# Reshaping a nanobody against ribosomal protein L35Ae

The surface that this nanobody covered on eukaryotic ribosomal protein L35Ae was a stretch of β-strands, edged by loops and a bit of helix. It offered leucine and phenylalanine side chains, several arginines, and glycines that left the backbone exposed.

Target sequence: MATDRLYSKGRVLGYERAMRNQNPNTSLIQVEGVQTTKDAQFYLGKRIAYVYRAKREVNGSKIRVIWGRIARTHGTNGVVKARFRNNLPPKSFGASVRIVSSQGT

Starting nanobody: QVQLQESGGGLVQAGGSLRLSCKASGITFSRYIMTWYRQAPGKERELVALINTEGRGSTVDSVKGRFTISRDNVQNTVYLEMNNLKPEDTAVYYCNALNVESDERYWGQGTQVTVSS

Modelled complex:
Amino acid sequence: MATDRLYSKGRVLGYERAMRNQNPNTSLIQVEGVQTTKDAQFYLGKRIAYVYRAKREVNGSKIRVIWGRIARTHGTNGVVKARFRNNLPPKSFGASVRIVSSQGT
Amino acid sequence: QVQLQESGGGLVQAGGSLRLSCKASGITFSRYIMTWYRQAPGKERELVALINTEGRGSTVDSVKGRFTISRDNVQNTVYLEMNNLKPEDTAVYYCNALNVESDERYWGQGTQVTVSS
Repeated sequence: MATDRLYSKGRVLGYERAMRNQNPNTSLIQVEGVQTTKDAQFYLGKRIAYVYRAKREVNGSKIRVIWGRIARTHGTNGVVKARFRNNLPPKSFGASVRIVSSQGT
Repeated sequence: QVQLQESGGGLVQAGGSLRLSCKASGITFSRYIMTWYRQAPGKERELVALINTEGRGSTVDSVKGRFTISRDNVQNTVYLEMNNLKPEDTAVYYCNALNVESDERYWGQGTQVTVSS
């Protein structure tokens, strides 16, 4: 089976912060291989997935996905802000995420 | 002024170990995400490991289980413990400090790691 999907990898840095508080609705993501804001802008609007293995099956699978979207660039070091449909758990900090490029609107 | 000073690089035989250090000055170290990058000759700089401000570290898949990142916020130092080194790990290793709130990013000068077979 050939896959038509192209994706890039990112690394979860943590939640967005506002003063002393965290905003768990928005996660900061380091896009791997991206070092500049210009290159990070390519990823705006793209879908992003946190894929993890749970202990229990749901519909016959232990694999879970939390989907989100890259909303804006952050800074100059290839970091982006992503909003996920469900807040990422703190154990996701430092974890890999997949950025889907095939339908980047 | 802000300085990141890497140390601990050198020549080591395959299977050996090294501990890299990066001492920071001129910043509020605890507010910075610390990352190790490496660049082999003729290749692009690549992420190796990061540790966030809360001390949660991670490594890329190619070094998982062999490299460990840690930080000491009292001594303003981030470490990369490298075990079971392979010739493919040969590169200049760079320390990077990123404050996502202030958008400040700093690089060290790098330290050479050479792994001979």

Residues are numbered sequentially along each chain, not by an antibody scheme. All the structures and binding effects here came from computation, and none was measured. In each round, a script made a few swaps in the best design so far, the parent.

## Round 1: E54Q/S102L

The binder's Glu54, in CDR2, hydrogen-bonded to target Gln22, while Ser102 in CDR3 had no lasting contact. With E54Q/S102L, the predicted grip neither tightened nor loosened, and the parent was retained. Gln54 only grazed target Phe93, and Leu102 found no partner. The bond to Gln22 was apparently dispensable.

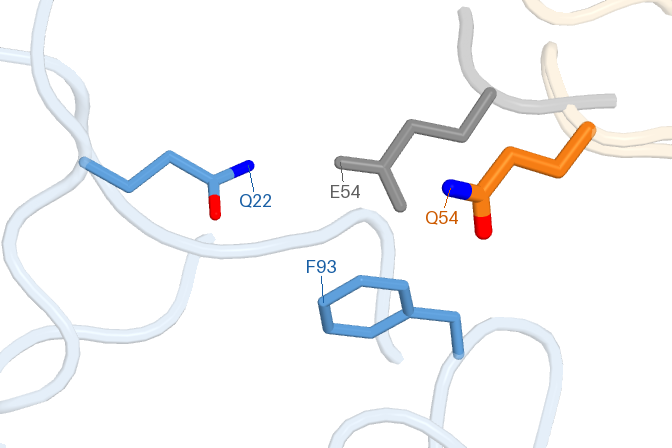
E54Q near target Gln22 and Phe93, with the old side chain in gray, the new one in orange and target residues in blue. Here and below, any dashes link polar atoms that lie close in one sampled model; the text goes by what most predictions agree on, which may be fewer bonds.

## Round 2: I33Y/R56W

Ile33 in the binder's CDR1 rested on target Leu13, and Arg56 in CDR2 lay against target Pro90 and Phe93. Predicted binding went down sharply with I33Y/R56W. The variant could not be placed reliably on the target, so there were no contacts to read. Either aromatic ring may have been too bulky for its site.

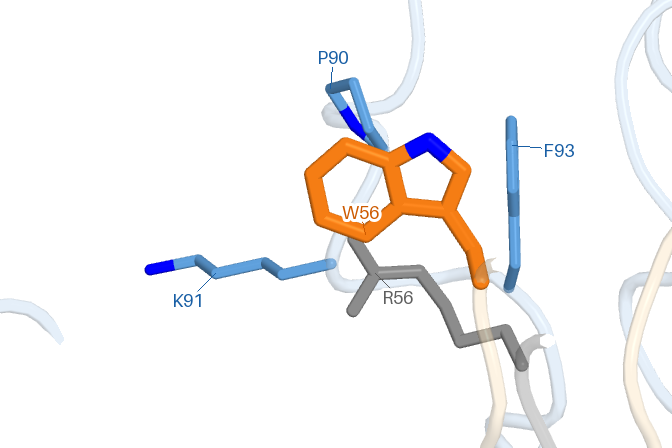
R56W beside target Pro90, Lys91 and Phe93.

## Round 3: R56Y/E101D

Binder Arg56, on target Pro90 and Phe93, was changed along with CDR3's Glu101, which formed a salt bridge with target Arg17. Modelled binding after R56Y/E101D was far worse than the parent's, with no trustworthy pose. A ring may fit poorly where the flexible arginine lay, though the shorter aspartate could equally have been responsible.

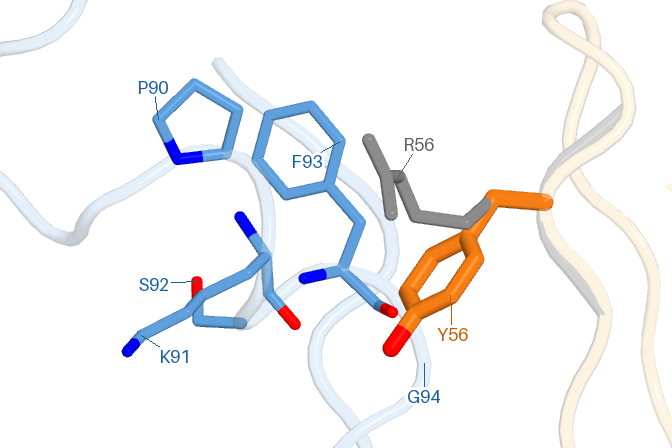
R56Y overlaid on the parent's pose, with target Pro90, Phe93 and their neighbours.

## Round 4: E54Q/S58N/E101D

In the parent, Glu54 bonded to target Gln22, Ser58 in CDR2 sat against target Gly94, and Glu101 paired with target Arg17. Given E54Q/S58N/E101D, computed binding dropped steeply, and no convincing complex emerged. Since E54Q had been tolerated in round 1, suspicion fell on the other two swaps.

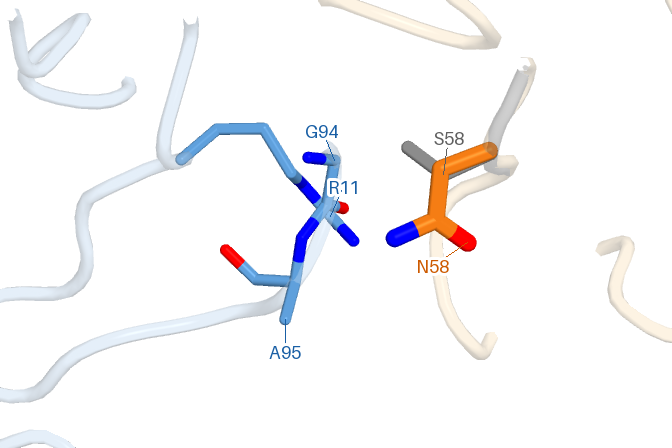
S58N overlaid on the parent's pose, near target Arg11, Gly94 and Ala95.

## Round 5: L98F/R105S

Both positions lay in the binder's CDR3, where Leu98 brushed target Asn77 and Val79, and Arg105 brushed Asn77. With L98F/R105S, the binder was predicted to grip far worse, and its placement became uncertain. Such light contacts hardly explained the loss, although phenylalanine might have crowded the base of the loop.

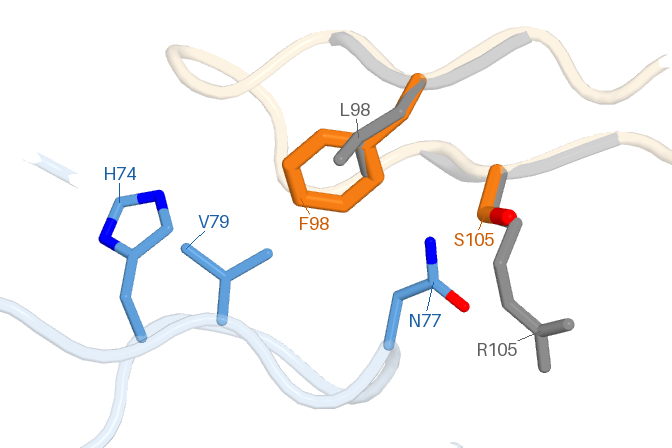
L98F/R105S overlaid on the parent's pose, with target His74, Asn77 and Val79.

## Round 6: E54H/N96R

Binder Glu54 had its bond to target Gln22, whereas Asn96, at the start of CDR3, made no consistent contact. The modelled grip of E54H/N96R loosened greatly, leaving no dependable pose. A long, charged arginine might have disturbed the footing of CDR3, but its effect could not be separated from the histidine's.

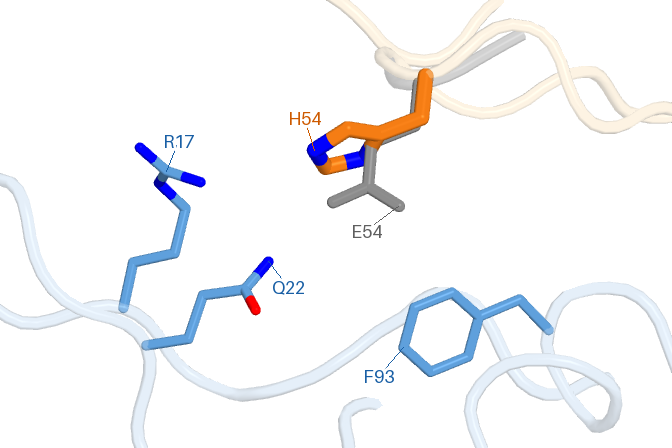
E54H overlaid on the parent's pose, near target Arg17, Gln22 and Phe93.

## Round 7: N52V/E54Q/E101Y

Asn52 in the binder's CDR2 only skimmed target Leu13 and Phe93. Glu54 bonded to target Gln22, and Glu101 paired with target Arg17. Predicted binding went up with N52V/E54Q/E101Y, which became the parent.

Val52 nestled against target Leu13, Phe93 and Gly94, while Gln54 had no stable partner. Tyr101 lay along target Arg17 and hydrogen-bonded to the backbone of Tyr15. Elsewhere, binder Ser58 and the Thr59 backbone gained hydrogen bonds to target Arg11, and framework Tyr37 met target Gln35. Valine plausibly suited the greasy patch better than an amide had, though no swap was isolated. The salt bridge at 101 was evidently replaceable.

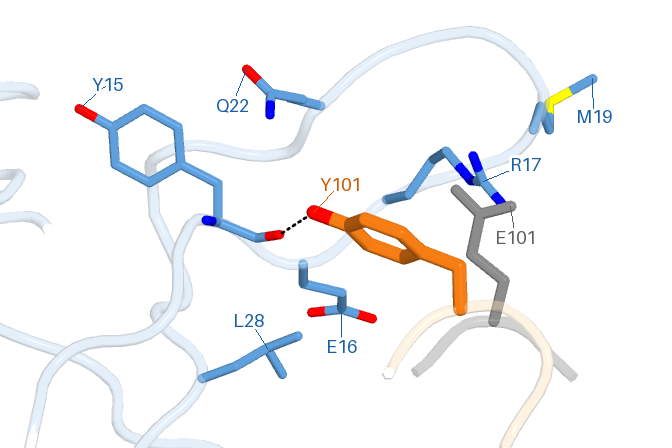
E101Y among target residues including Tyr15, Arg17 and Leu28.

## Round 8: R31K/Y101H

Arg31 in the binder's CDR1 had no persistent contact, and Tyr101 engaged target Arg17 and the Tyr15 backbone. Computed binding after R31K/Y101H was better than the parent's, and both swaps were carried forward.

Lys31 stayed unengaged, and His101 kept the packing on Arg17 without the bond to Tyr15. The backbone of binder Asp103 gained a hydrogen bond to target Asn77, while Tyr37 lost its contact with Gln35. The smaller ring may have let CDR3 settle differently, but the contacts gave no clear explanation.

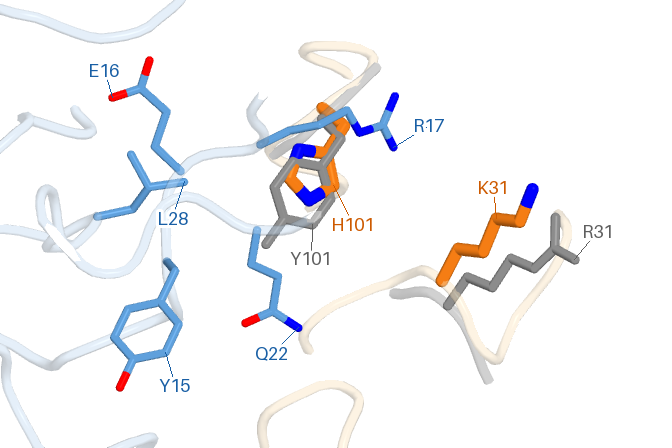
The R31K/Y101H variant, with target residues including Tyr15, Arg17 and Leu28.

## Round 9: S58N/D103G

Binder Ser58 now hydrogen-bonded to target Arg11 and the Gly94 backbone. Asp103 in CDR3 lay against target Gly75 and Thr76, bonding to Thr76 and Asn77. Given S58N/D103G, expected binding dropped a long way, and no pose could be trusted. Glycine removed the carboxylate that had engaged that loop, and asparagine may have been too large for the serine's place.

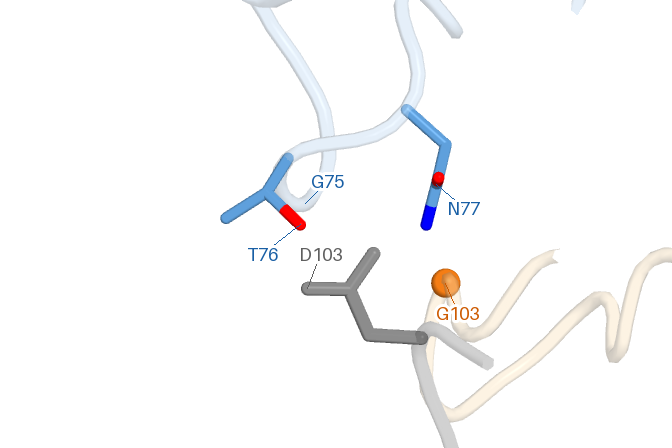
D103G overlaid on the parent's pose, facing target Gly75, Thr76 and Asn77.

## Round 10: S102L/R105S

Binder Ser102 still had no regular partner, while Arg105 now hydrogen-bonded to target Gln30 and the backbone of Asn77, against which it also lay. With S102L/R105S, the binder was predicted to grip better, and this became the parent.

Leu102 made no lasting contact, Ser105 merely grazed Asn77, and Asp103 lost its backbone bond to Asn77. The contacts therefore did not explain the gain. That R105S was tolerated here did suggest L98F as the trouble in round 5, albeit in a different parent.

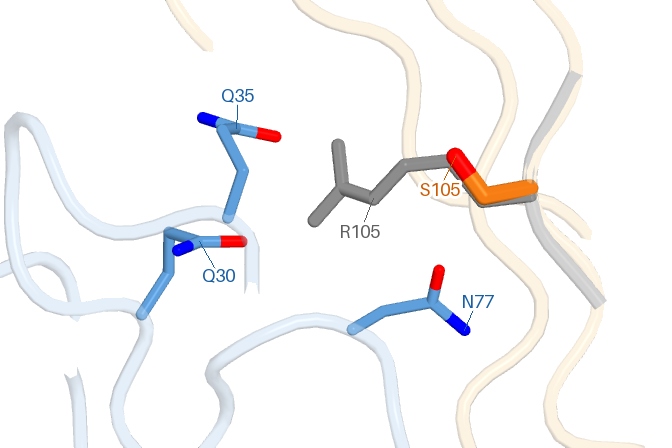
R105S near target Gln30, Gln35 and Asn77.

## Round 11: S58W/H101W/D103Y

Binder Ser58 bridged target Arg11 and Gly94, His101 leaned on target Arg17, and Asp103 held the target's Gly75–Asn77 loop. The computed grip of S58W/H101W/D103Y loosened drastically, and the binder had no credible placement. Large rings had replaced two small hydrogen-bonding side chains and the histidine, probably crowding the interface.

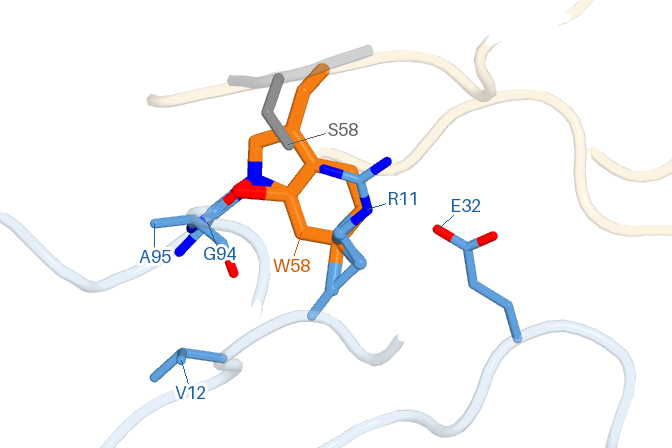
S58W with target residues including Arg11, Glu32 and Gly94.

## Round 12: V100A/S105A

Val100 in the binder's CDR3 pressed on target Leu28 and bonded through its backbone to target His74. Ser105 lightly touched target Asn77. Predicted binding went down with V100A/S105A, and the parent stayed.

Ala100 kept the backbone bond but no longer reached Leu28, and Ala105 settled against Asn77. Binder Tyr37 gained packing on target Gln35, while Gln54 lost a contact it had acquired with target Phe93. The missing hydrophobic contact with Leu28 seemed the likeliest cost.

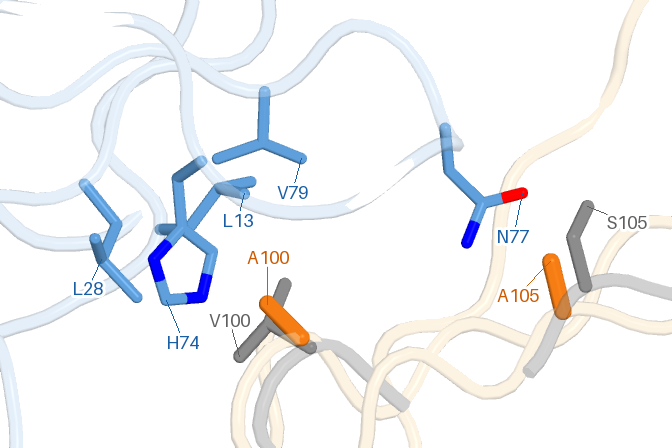
V100A/S105A with target residues including Leu28, His74 and Asn77.

## Round 13: I33L/E104P

Binder Ile33 sat on target Leu13, and Glu104 in CDR3 just reached target Asn77. Modelled binding after I33L/E104P was much worse than the parent's.

Leu33 still met Leu13, and Pro104 skimmed Thr76 and Asn77. Binder Val100 even gained packing on Leu13, and Ser105 a hydrogen bond to Asn77, so the contacts did not account for the fall. Proline may have strained the loop beside Asp103, or position 33 may need isoleucine's particular shape.

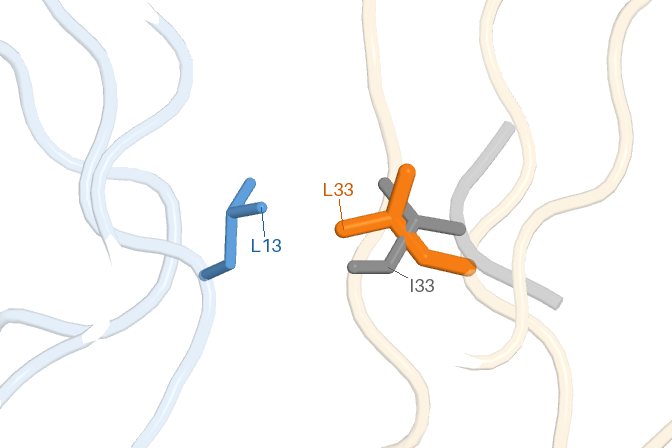
I33L against target Leu13.

## Round 14: V52N/S58D

Binder Val52 covered target Leu13, Phe93 and Gly94, and Ser58 bonded to target Arg11 and the Gly94 backbone. Given V52N/S58D, predicted binding dropped heavily, with no reliable pose. Asparagine at 52 had been compatible with a pose in the starting design, so the aspartate probably contributed, perhaps compounded by the loss of valine's packing.

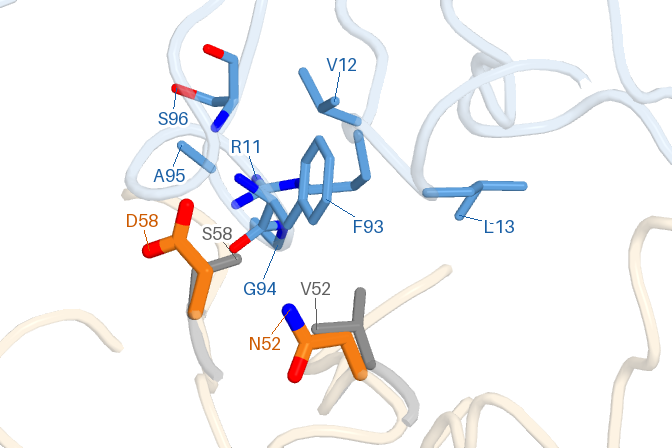
V52N/S58D overlaid on the parent's pose, with target residues including Arg11, Leu13, Phe93 and Gly94.

## Round 15: T59Q/D103S

Thr59 in the binder's CDR2 bonded through its backbone to target Arg11, and Asp103 was anchored on target Gly75, Thr76 and Asn77. With T59Q/D103S, the binder was expected to grip far worse.

Gln59 preserved the backbone bond, whereas Ser103 made only glancing contact with the loop. That pointed to position 103, where serine presumably lacked the reach and the paired oxygens of aspartate.

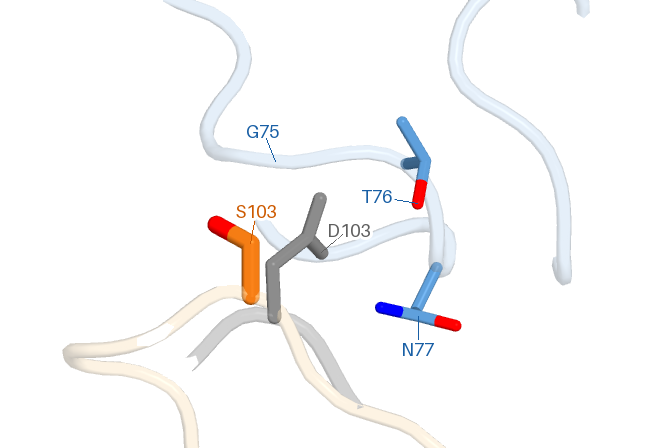
D103S facing target Gly75, Thr76 and Asn77.

## Round 16: S58D/S105Y

Binder Ser58 linked target Arg11 to the Gly94 backbone, and Ser105 brushed target Asn77. The predicted grip of S58D/S105Y loosened greatly.

Asp58 formed a salt bridge with Arg11 but gave up the bond to Gly94. Tyr105 lay against Asn77, to which binder Asp103 lost its hydrogen bond, while binder Arg56 gained one to the target Phe93 backbone. A carboxylate cannot donate a hydrogen bond as serine's hydroxyl can, and the charge pair apparently did not compensate. The tyrosine may also have intruded on Asp103.

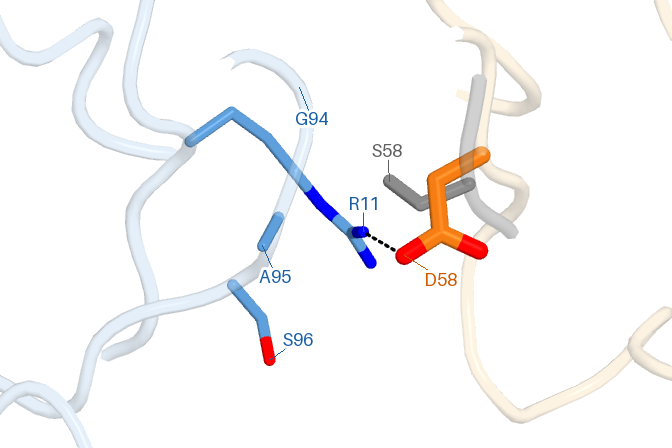
S58D near target Arg11, Gly94, Ala95 and Ser96.

## Round 17: S58E/S105N

The parent again offered Ser58, bonded to target Arg11 and Gly94, and Ser105 at the edge of target Asn77. Computed binding went down sharply with S58E/S105N.

Glu58 rested on target Gly94 and Ala95 without either of serine's hydrogen bonds, while Asn105 touched and bonded to Asn77. Binder Leu50 came off target Leu13, and Gln54 off Phe93. The longer side chain at 58 may have pushed CDR2 away. Every replacement of Ser58 had now accompanied a large predicted loss, although none was tested alone.

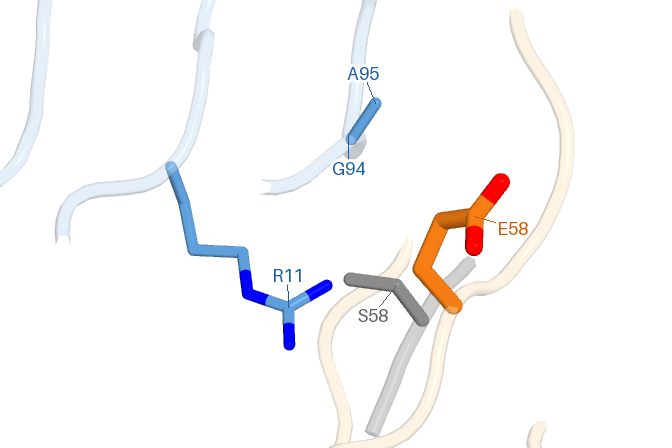
S58E near target Arg11, Gly94 and Ala95.

## The final design and what the target wants

The best design was the one from round 10, carrying R31K/N52V/E54Q/E101H/S102L/R105S relative to the start. Its predicted binding was far better than the starting nanobody's, and its interface was modelled with confidence.

Final nanobody: QVQLQESGGGLVQAGGSLRLSCKASGITFSKYIMTWYRQAPGKERELVALIVTQGRGSTVDSVKGRFTISRDNVQNTVYLEMNNLKPEDTAVYYCNALNVHLDESYWGQGTQVTVSS

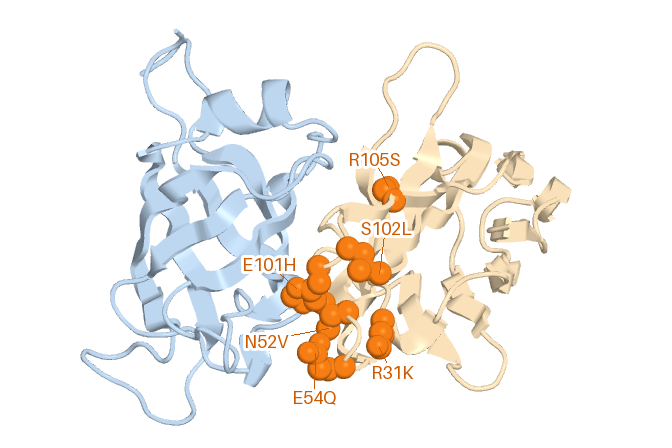
The final complex, with the target in pale blue, the binder in pale orange and the side chains that differ from the start as orange spheres.

The predictions favored compact aliphatic side chains on the target's hydrophobic patches. Binder Ile33, Leu50 and Val52 gathered on target Leu13, with Val52 extending to Phe93, and Val100 covered target Leu28. Binder Gln54 and Arg56 also lay on Phe93.

Around this core, the predictions favored short polar side chains. Ser58 bridged target Arg11 and the Gly94 backbone, and Asp103 held the Gly75–Asn77 loop. The backbones of binder Thr59 and Val100 bonded to target Arg11 and His74, respectively, while framework Tyr37 and Asp61 reached target Gln35 and Lys9. A modest ring at 101 suited target Arg17, and serine sufficed at 105.

With the caution that swaps always came in groups, the predictions argued against enlarging or charging Ser58, replacing Asp103, trimming Val100, putting proline at 104, or introducing aromatics at 33, 56 and 98. Although the target displayed arginines, the models favored close packing and well-placed hydrogen bonds over acids set opposite them.